# A Nanobody on an OB-Fold Protein: Reading an Interface Side Chain by Side Chain

## The Site and the Starting Nanobody

A binder for this site must satisfy three kinds of chemistry at once. The surface offers exposed aromatic rings, which favor flat, greasy partners. Around them lie many asparagines, which favor hydrogen bonds, and scattered lysines and glutamates, which reward opposite charge and penalize like charge. The target is an OB-fold nucleic acid binding domain-containing protein from Flavobacterium, and the binder is a nanobody.

The structures and the effects on binding described here were all computed by a prediction model; they are presumably sensible estimates, but nothing was measured.

Target sequence: MKNVFFLLIMLTALKSFSQDTIPTSRAKEFIGKEVWVRGTVASVKQATAENNVAYINVDKSFPDNVFTVVINTKYAQRLKLNLAAAKGKKILVKGKITVEKNNGQTPQIFNPTQIQIK

Starting nanobody: QVQLVESGGGLVQPGGSLRLSCAASGFTFSEYFMSWVRQAPGEGFEWVSSITSSGYTYDGDSAKGRFTTSRDDAKNTLYLQMSNLQPEDTGVYYCATSTYSYYQDAKDSWGQGTQVTVSS

Structure prediction before any mutation:
């Protein structure tokens, strides 16, 4: 009984960890802010090895892009992210939201401080 | 058409310093993140650093504590200030960006590179 109650508290704490996350539809409201963003991976596009970046579109992809994670592939490898299998999985990401013309001014996080793809 | 032209490379002794420049044209430089990438002889490309349009920098492992990336949007120029250079920093240094396409394909733009040689 005591151990089951403690396990339930731990599960509740894990859900509460995401309490200040925003959906991708609100990302443009937080440009310049460090926030947690939640969604589902819609597509992953990788640049050539020479550029060393990947674009992870969340919830929607071209032409309806709403939020993108831009990540150097070497950084993603250090984080042990499986980008090839990411499409359709849930993503939770923390970082500063910026806009760059590289991605059509779609709100983005470059090299997030926290990222989970499950 | 996007053009990127690196300059400022040369021969320097260990412990020395160089400042690399990258002149950009053919796009709205101030709205793009930019990267420095290098290639040592016989090696693959290594990401050195990146800088966002708002000036936030991200450093690769080789750059931390020794290299500073900056941009001058009025001059359409990207800079890499390198200090405490060591022989393992020898290589060709490229400035680069990727651009969004209609189909979300990344499209790479690179300069011709500038040679940095660190030797006694």
């Amino acid at each position: 009984m005591k151990n089951v109650f403690f396990l339930l508290i731990m599960l509740t704490a894990l859900k509460s960890f995401s309490q200040d996350t925003i959906p991708t539809s609100r990302a443009k409201e937080f440009i310049g802010k460090e926030v947690w963003v939640r969604g589902t991976v819609a597509s992953v596009k990788q640049a050539t090895a020479e550029n060393n970046v990947a674009y992870i579109n969340v919830d929607k992809s071209f032409p309806d892009n709403v939020f993108t994670v831009v990540i150097n592939t070497k950084y993603a490898q250090r984080l042990k992210l499986n980008l090839a299998a990411a499409k359709g999985k849930k993503i939770l990401v923390k970082g500063k939201i910026t806009v760059e013309k590289n991605n059509g001014q779609t709100p983005q996080i470059f090299n997030p401080t926290q990222i989970q793809i499950k | 058409q996007v053009q990127l032209v690196e300059s400022g490379g040369g021969l320097v002794q260990p412990g020395g310093s160089l400042r690399l420049s990258c002149a950009a044209s053919g796009f709205t430089f101030s709205e793009y993140f930019m990267s420095w990438v290098r290639q040592a002889p016989g090696e693959g490309f290594e990401w050195v650093s990146s800088i966002t349009s708002s000036g936030y920098t991200y450093d690769g492992d080789s750059a931390k504590g020794r290299f500073t990336t900056s941009r001058d949007d009025a001059k359409n120029t990207l800079y890499l200030q390198m200090s405490n250079l060591q022989p393992e920093d020898t290589g060709v240094y490229y400035c680069a960006t990727s651009t969004y396409s209609y189909y979300q394909d990344a499209k790479d733009s690179w300069g011709q590179g500038t040679q940095v040689t660190v030797s006694s």

Residues are numbered sequentially along each chain, not by an antibody scheme. In the starting model, the binder's Phe33 and Tyr58 packed against the target's Phe110, Tyr102 packed against Phe62, and Glu31 and Asp61 formed salt bridges with the target's Lys101 and Arg78. Each mutant below carried two mutations on the current lead. It became the new lead only if the prediction favored it, and otherwise both mutations were dropped. Because the mutations came in pairs, an outcome belongs to the pair.

## The Two Ends of CDR3

The first mutant combined Ser98His and Asp108Tyr, both in CDR3. Ser98 hydrogen-bonded to the target's Asn51, and its backbone bonded to Asn102. Asp108 hydrogen-bonded to Thr48 and packed on Asn51, but sat near the like-charged Glu50. The pair was predicted to strengthen binding, and it became the current lead. The pose shifted: His98 now hydrogen-bonded to Tyr55 and kept its backbone bond to Asn102, Tyr108 packed on Asn51, Asn52 and Val53, and the binder's Tyr100 gained a hydrogen bond to Asn57. Removing a negative charge from beside Glu50 probably helped.

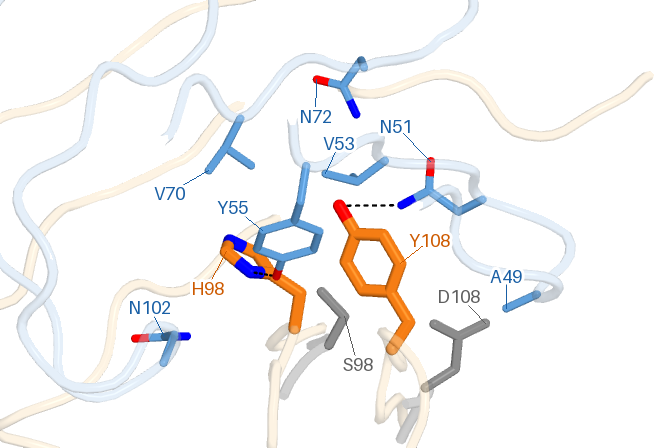
Ser98His and Asp108Tyr, with the old side chains in gray, the new ones in orange and target residues including Asn51, Val53, Tyr55 and Asn102 in blue. These views use one predicted model apiece and draw its polar contacts as dashes; the discussion ignores those that don't recur across predictions.

## Ser50 and the Phe110 Surface

The next mutant paired Ser50Leu in CDR2 with Tyr100Gln in CDR3. Ser50 packed on the target's Phe110. Tyr100 packed on Tyr55, hydrogen-bonded to Asn57, and shared a backbone-to-backbone bond with Asn102. The mutant came out far behind in the prediction, and the lead stood. The model could not place it reliably, so there were no new contacts to read. One likely factor is that glutamine has no aromatic ring to set against Tyr55.

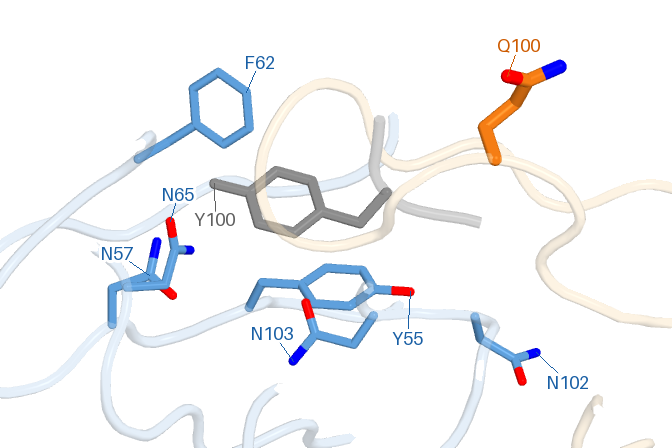
Tyr100Gln laid onto the earlier design's pose, near target residues Tyr55, Asn57, Asn102 and Asn103.

Ser50Leu was then combined with Ala106Thr. Ser50 still packed on Phe110, while Ala106, in CDR3, packed on the target's Tyr55. This mutant was expected to be a much weaker binder, and it was set aside. Again the predicted complex was too uncertain to interpret. Both new side chains were larger than the old ones, so crowding is a reasonable inference.

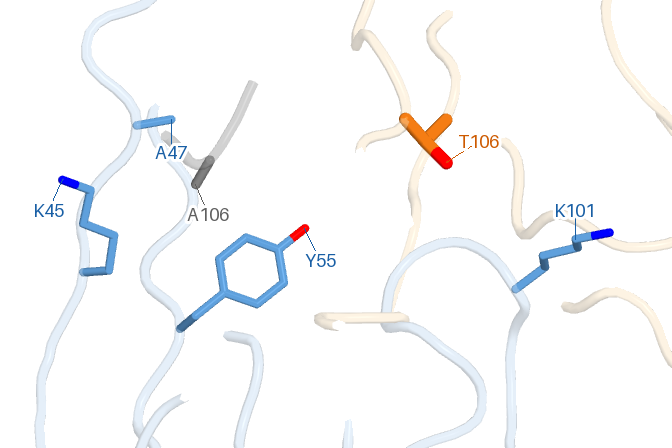
Ala106Thr laid onto the earlier design's pose, near target residues Lys45, Ala47, Tyr55 and Lys101.

Phe33Tyr in CDR1 and Tyr108Trp in CDR3 came next. Phe33 packed on the target's Glu100 and Phe110, with a backbone hydrogen bond to Asn102. Tyr108 packed on Asn51, Asn52 and Val53. The pair was inferior by the score, though not drastically, and the lead was kept. Tyr33 held its old contacts and added some with Glu100 and Asn102, but Trp108 kept only Asn51. The binder's Trp47 also lost its packing on Phe110, and Ala106 its packing on Tyr55. Tryptophan's extra bulk may have suited position 108 poorly.

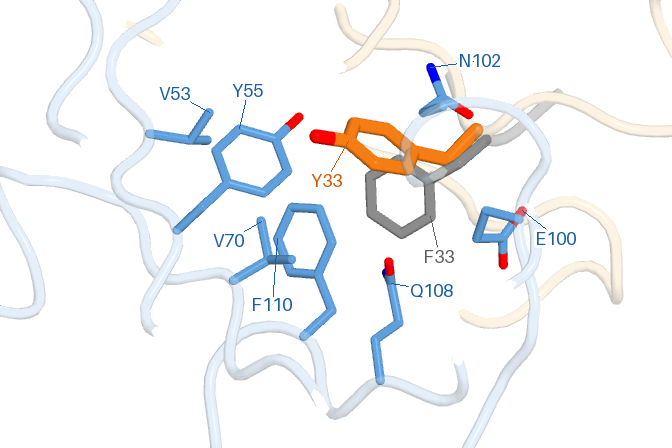
Phe33Tyr, near target residues Val53, Glu100, Asn102 and Phe110.

Another mutant joined Ser50Pro to Thr99Tyr. Ser50 packed on Phe110, and Thr99, in CDR3, made only light contact with the target's Tyr55 and Asn102. The change was expected to hurt badly, and the lead was unchanged. No dependable model of the complex emerged. Tyrosine is far larger than threonine, which may have been too much for position 99.

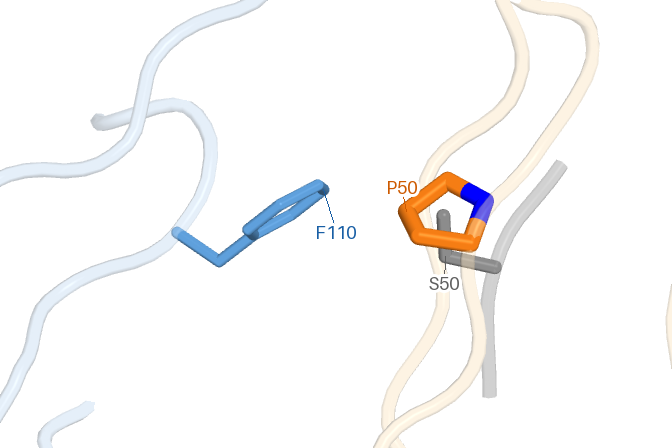
Ser50Pro, near target residue Phe110.

## CDR1 against Lys101 and Asn102

Two neighbors in CDR1 changed together: Tyr32Ser and Phe33Ile. Tyr32 packed on the target's Lys101 and Asn102. Phe33 packed on Glu100 and Phe110 and made its backbone bond to Asn102. The mutant was predicted to weaken binding severely, so both aromatic residues stayed in the lead. The new pose was too doubtful to yield contacts. The loss of two aromatic rings is the plainest explanation.

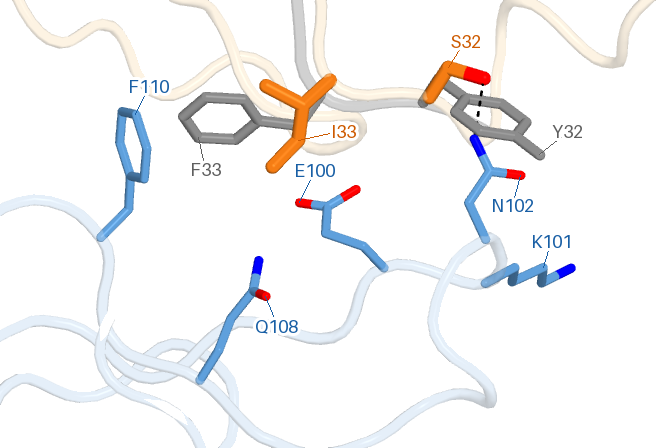
Tyr32Ser and Phe33Ile, near target residues Glu100, Lys101, Asn102 and Phe110.

Tyr32Ile was next paired with Tyr100Leu. Tyr32 covered Lys101 and Asn102, while Tyr100 packed on Tyr55, hydrogen-bonded to Asn57 and met Asn102 backbone to backbone. By the score this mutant was far inferior, and it was discarded. The model gave no trustworthy arrangement. Isoleucine and leucine are greasy but neither aromatic nor polar, so they probably could not replace what the tyrosines supplied.

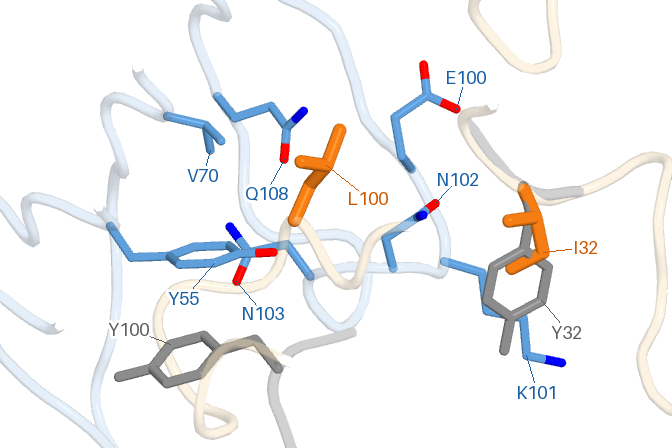
Tyr32Ile and Tyr100Leu laid onto the earlier design's pose, near target residues Tyr55, Lys101, Asn102 and Asn103.

## CDR2 and Its Neighboring Loops

Tyr58Met in CDR2 was tested with Tyr102Leu in CDR3. Tyr58 packed on the target's Phe110, and Tyr102 on Phe62. The prediction put the mutant well behind the lead, which did not change. Its placement on the target was unclear. Both replacements kept greasy character but gave up a ring, which suggests that greasiness alone was not enough.

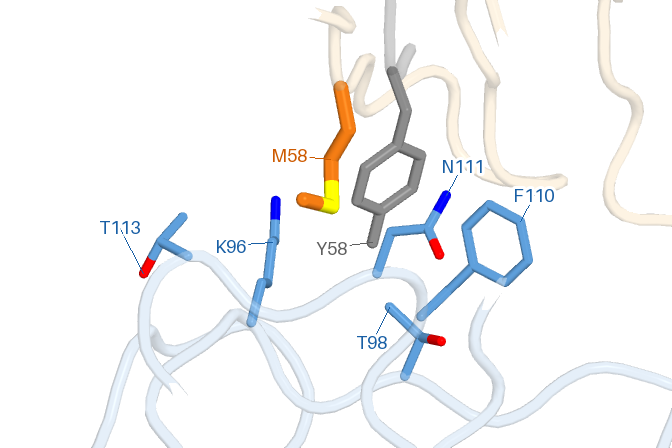
Tyr58Met, near target residues Lys96, Thr98, Phe110 and Asn111.

Thr52Ile in CDR2 accompanied Thr99Pro in CDR3. Both threonines made slight contacts, Thr52 with the target's Thr98 and Glu100, Thr99 with Tyr55 and Asn102. The pair was nevertheless expected to be a much weaker binder, and the lead was retained. The model settled on no clear pose, and such slight contacts do not explain so large a drop.

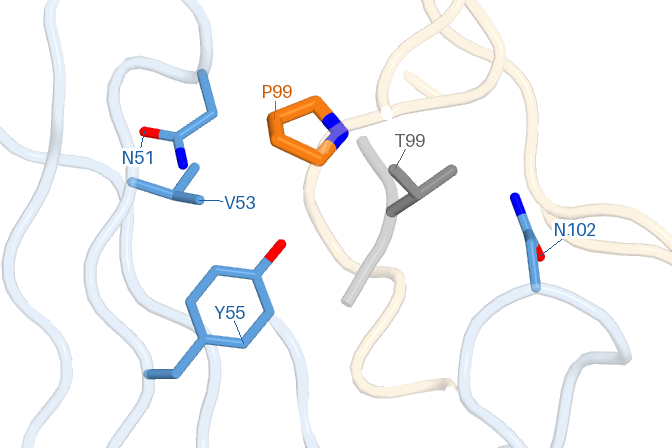
Thr99Pro, near target residues Asn51, Val53, Tyr55 and Asn102.

Phe33Leu and Thr52Tyr were tried together. Phe33 packed on Glu100 and Phe110 and bonded through its backbone to Asn102, while Thr52 grazed Thr98 and Glu100. The mutant was predicted to weaken binding greatly, and the lead kept both original residues. Its pose could not be trusted. Leucine is greasy but has no ring to face Phe110, a likely contributor.

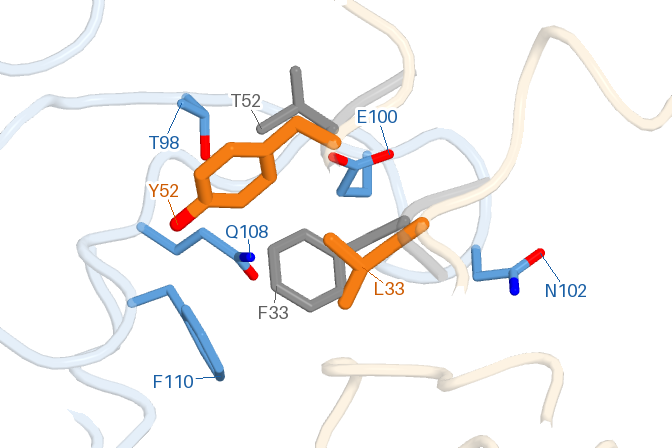
Phe33Leu and Thr52Tyr, near target residues Thr98, Glu100, Asn102 and Phe110.

## CDR3 and the Asparagine-Rich Loop

Thr97Phe and Thr99Asn altered two CDR3 positions. Thr97 hydrogen-bonded to the target's Asn102, and Thr99 lightly touched Tyr55 and Asn102. The mutant came out ahead in the prediction and became the current lead, adding Phe97 and Asn99 to His98 and Tyr108. Yet Phe97 and Asn99 each touched Asn102 only lightly. Elsewhere, the binder's Tyr102 lost its packing on Phe62, and Asp105 lost a salt bridge with Lys45. The contacts therefore do not account for the gain.

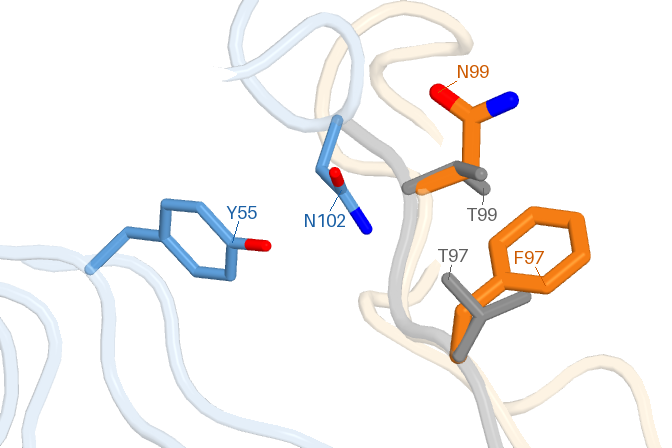
Thr97Phe and Thr99Asn, near target residues Tyr55 and Asn102.

On this new lead, Tyr32Lys was combined with Tyr108Ser. Tyr32 packed on Lys101 and Asn102, and Tyr108 packed on and hydrogen-bonded to the target's Asn52. The change was expected to hurt severely, and the lead stood. No interpretable pose resulted. Both mutations removed a ring, and the lysine also brought positive charge near Lys101, so a loss is unsurprising.

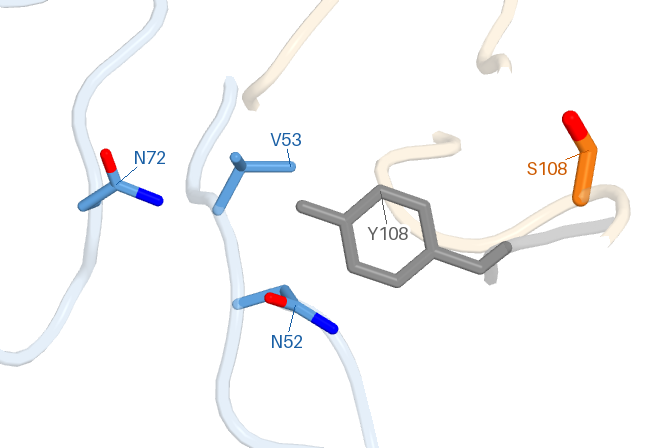
Tyr108Ser laid onto the earlier design's pose, near target residues Asn52, Val53 and Asn72.

Tyr100Glu and Tyr103Trp followed. Tyr100 packed on Tyr55 and Asn103, hydrogen-bonded to Asn57, and paired backbone to backbone with Asn102. Tyr103 packed on Phe62. The mutant was far inferior by the score and was rejected. Trp103 still packed on Phe62, but Glu100 only brushed Lys101 and Asn102. Tyr108 also lost its hydrogen bond to Asn52, and the binder's Trp110 its packing on Glu50. The missing ring at position 100 is the likelier cause, though the pair does not prove it.

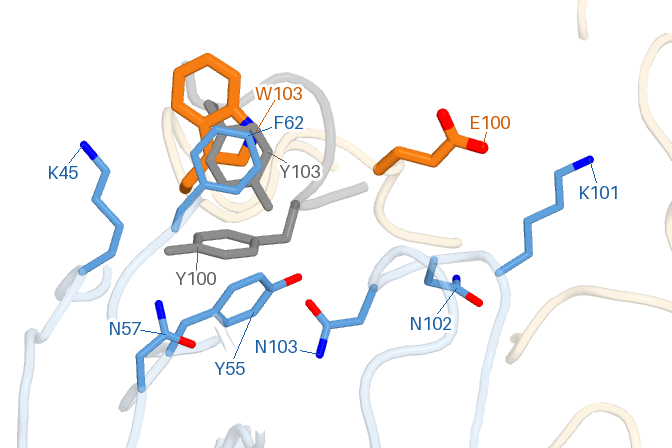
Tyr100Glu and Tyr103Trp, near target residues Tyr55, Asn57, Phe62 and Asn102.

## Ala106, Tyr58 and Their Surroundings

Tyr32Arg was joined by Ala106Asn. Tyr32 lay against Lys101 and Asn102, and Ala106 packed on the target's Ala47 and Tyr55. Binding was predicted to weaken greatly, and the lead was untouched. The model offered no firm pose. Arginine's positive charge near Lys101 may have been repelled.

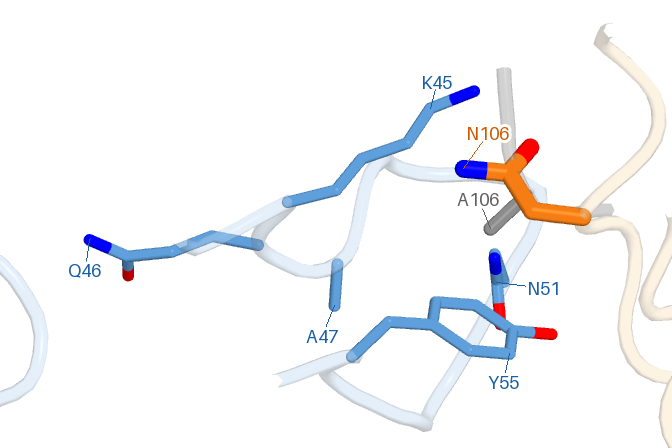
Ala106Asn, near target residues Lys45, Ala47, Asn51 and Tyr55.

Thr52His was tested alongside Ala106Val. Thr52 now packed on Glu100, and Ala106 on Ala47 and Tyr55. This mutant fell far behind in the prediction and was not adopted. Its contacts could not be read with confidence. Both new side chains were bulkier, so limited space is a fair inference.

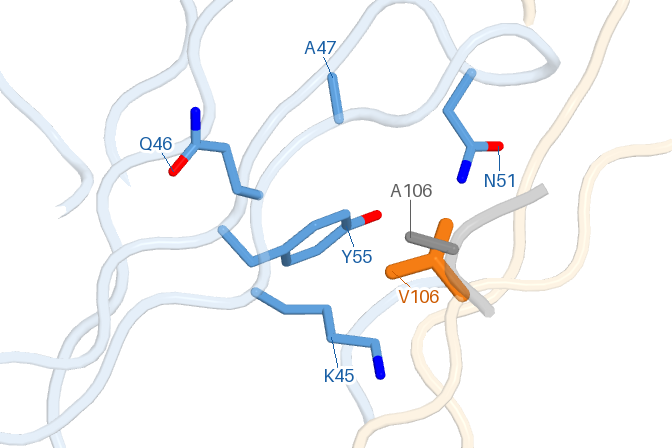
Ala106Val, near target residues Lys45, Ala47, Asn51 and Tyr55.

Tyr58Arg came with Tyr103Ile. Tyr58 packed on Phe110, and Tyr103 on Phe62. The pair was expected to be a much weaker binder, and the lead kept both tyrosines. The resulting pose was unreliable. Each mutation took away a ring that had faced a target phenylalanine, probably at a cost.

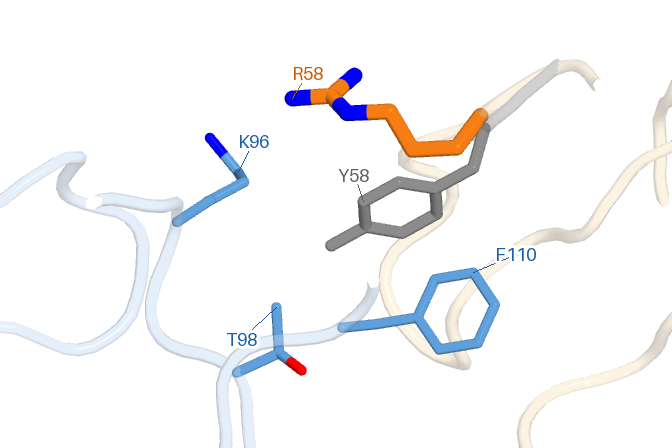
Tyr58Arg laid onto the earlier design's pose, near target residues Lys96, Thr98 and Phe110.

Tyr32Val and Tyr58Phe made up another mutant. Tyr32 packed on Lys101 and Asn102, and Tyr58 on Phe110. It was predicted to weaken binding heavily, leaving the lead as it was. The complex was not modelled with confidence. Phe58 kept its ring and lost only a hydroxyl, so the ring lost at position 32 is the simpler explanation, though not an isolated one.

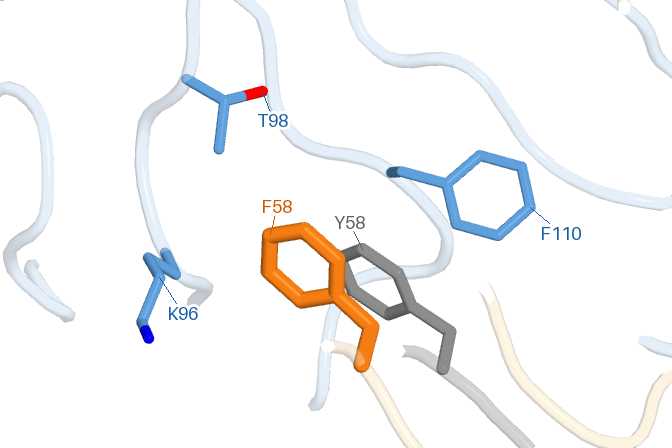
Tyr58Phe, near target residues Lys96, Thr98 and Phe110.

Tyr58Arg was also paired with Tyr103Arg. The old contacts were again Tyr58 with Phe110 and Tyr103 with Phe62. By the score the mutant was far inferior, and the lead remained. Here the contacts could be read. Arg58 hydrogen-bonded to the target's Tyr75 and to the backbone of Asn111 and Pro112, while Arg103 only skimmed Phe62. Phe33 gained packing on Asn102, and Trp47 on Tyr75 and Asn111. These gains apparently did not repay the loss of two aromatic contacts.

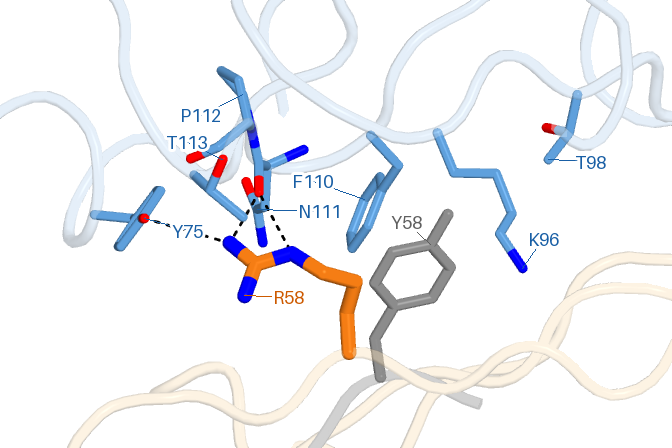
Tyr58Arg, near target residues Tyr75, Phe110, Asn111 and Pro112.

## The Whole Interface

The best design overall was the lead carrying Thr97Phe, Ser98His, Thr99Asn and Asp108Tyr. It was predicted to bind far more strongly than the starting nanobody, with moderate confidence in the modelled interface.

Final nanobody: QVQLVESGGGLVQPGGSLRLSCAASGFTFSEYFMSWVRQAPGEGFEWVSSITSSGYTYDGDSAKGRFTTSRDDAKNTLYLQMSNLQPEDTGVYYCAFHNYSYYQDAKYSWGQGTQVTVSS

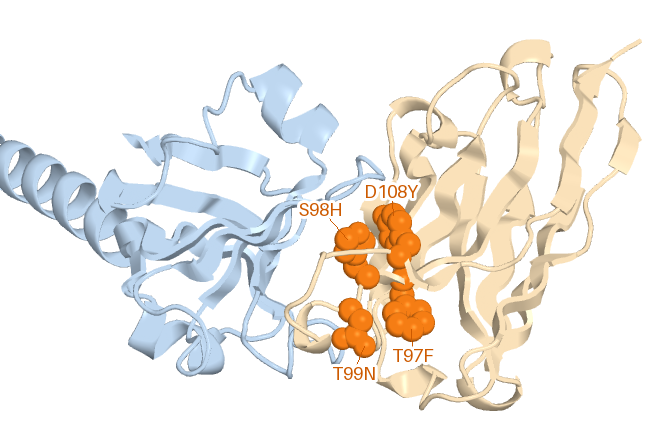
The whole final complex, with the target in pale blue, the binder in pale orange and the side chains that differ from the start as orange spheres.

## What This Target Wants from a Binder

The predictions favor a binder that meets this surface with aromatic rings, many of them tyrosines. Tyr32 belongs over Lys101 and Asn102: small, aliphatic and positively charged replacements all appeared in much weaker mutants. Phe33 and Tyr58 serve Phe110. Leucine and isoleucine fared badly at 33, while tyrosine there came with a milder loss. At 58 even phenylalanine sat in a failing pair, so the hydroxyl may matter, but that remains unsettled.

In CDR3, Tyr100 combines a ring for Tyr55 with a hydrogen bond to Asn57, and glutamine, leucine and glutamate did not stand in for it. Position 103 favors an aromatic residue against Phe62; tryptophan kept that contact, though its mutant failed. Position 108 favored tyrosine near Asn52 over the original aspartate, and pairs with tryptophan or serine there did worse.

Compact residues seem best at Ser50, Thr52 and Ala106, since every larger replacement tried there came with a large predicted loss. Phenylalanine, histidine and asparagine at 97 to 99 accompanied the gains, for reasons the contacts only partly show. As for charge, the predictions favor keeping Asp61 opposite Arg78 and Glu31 beside Lys101, and avoiding positive charge at position 32 or negative charge next to Glu50. Because every mutant changed two residues, each of these preferences would be firmer after testing one mutation at a time.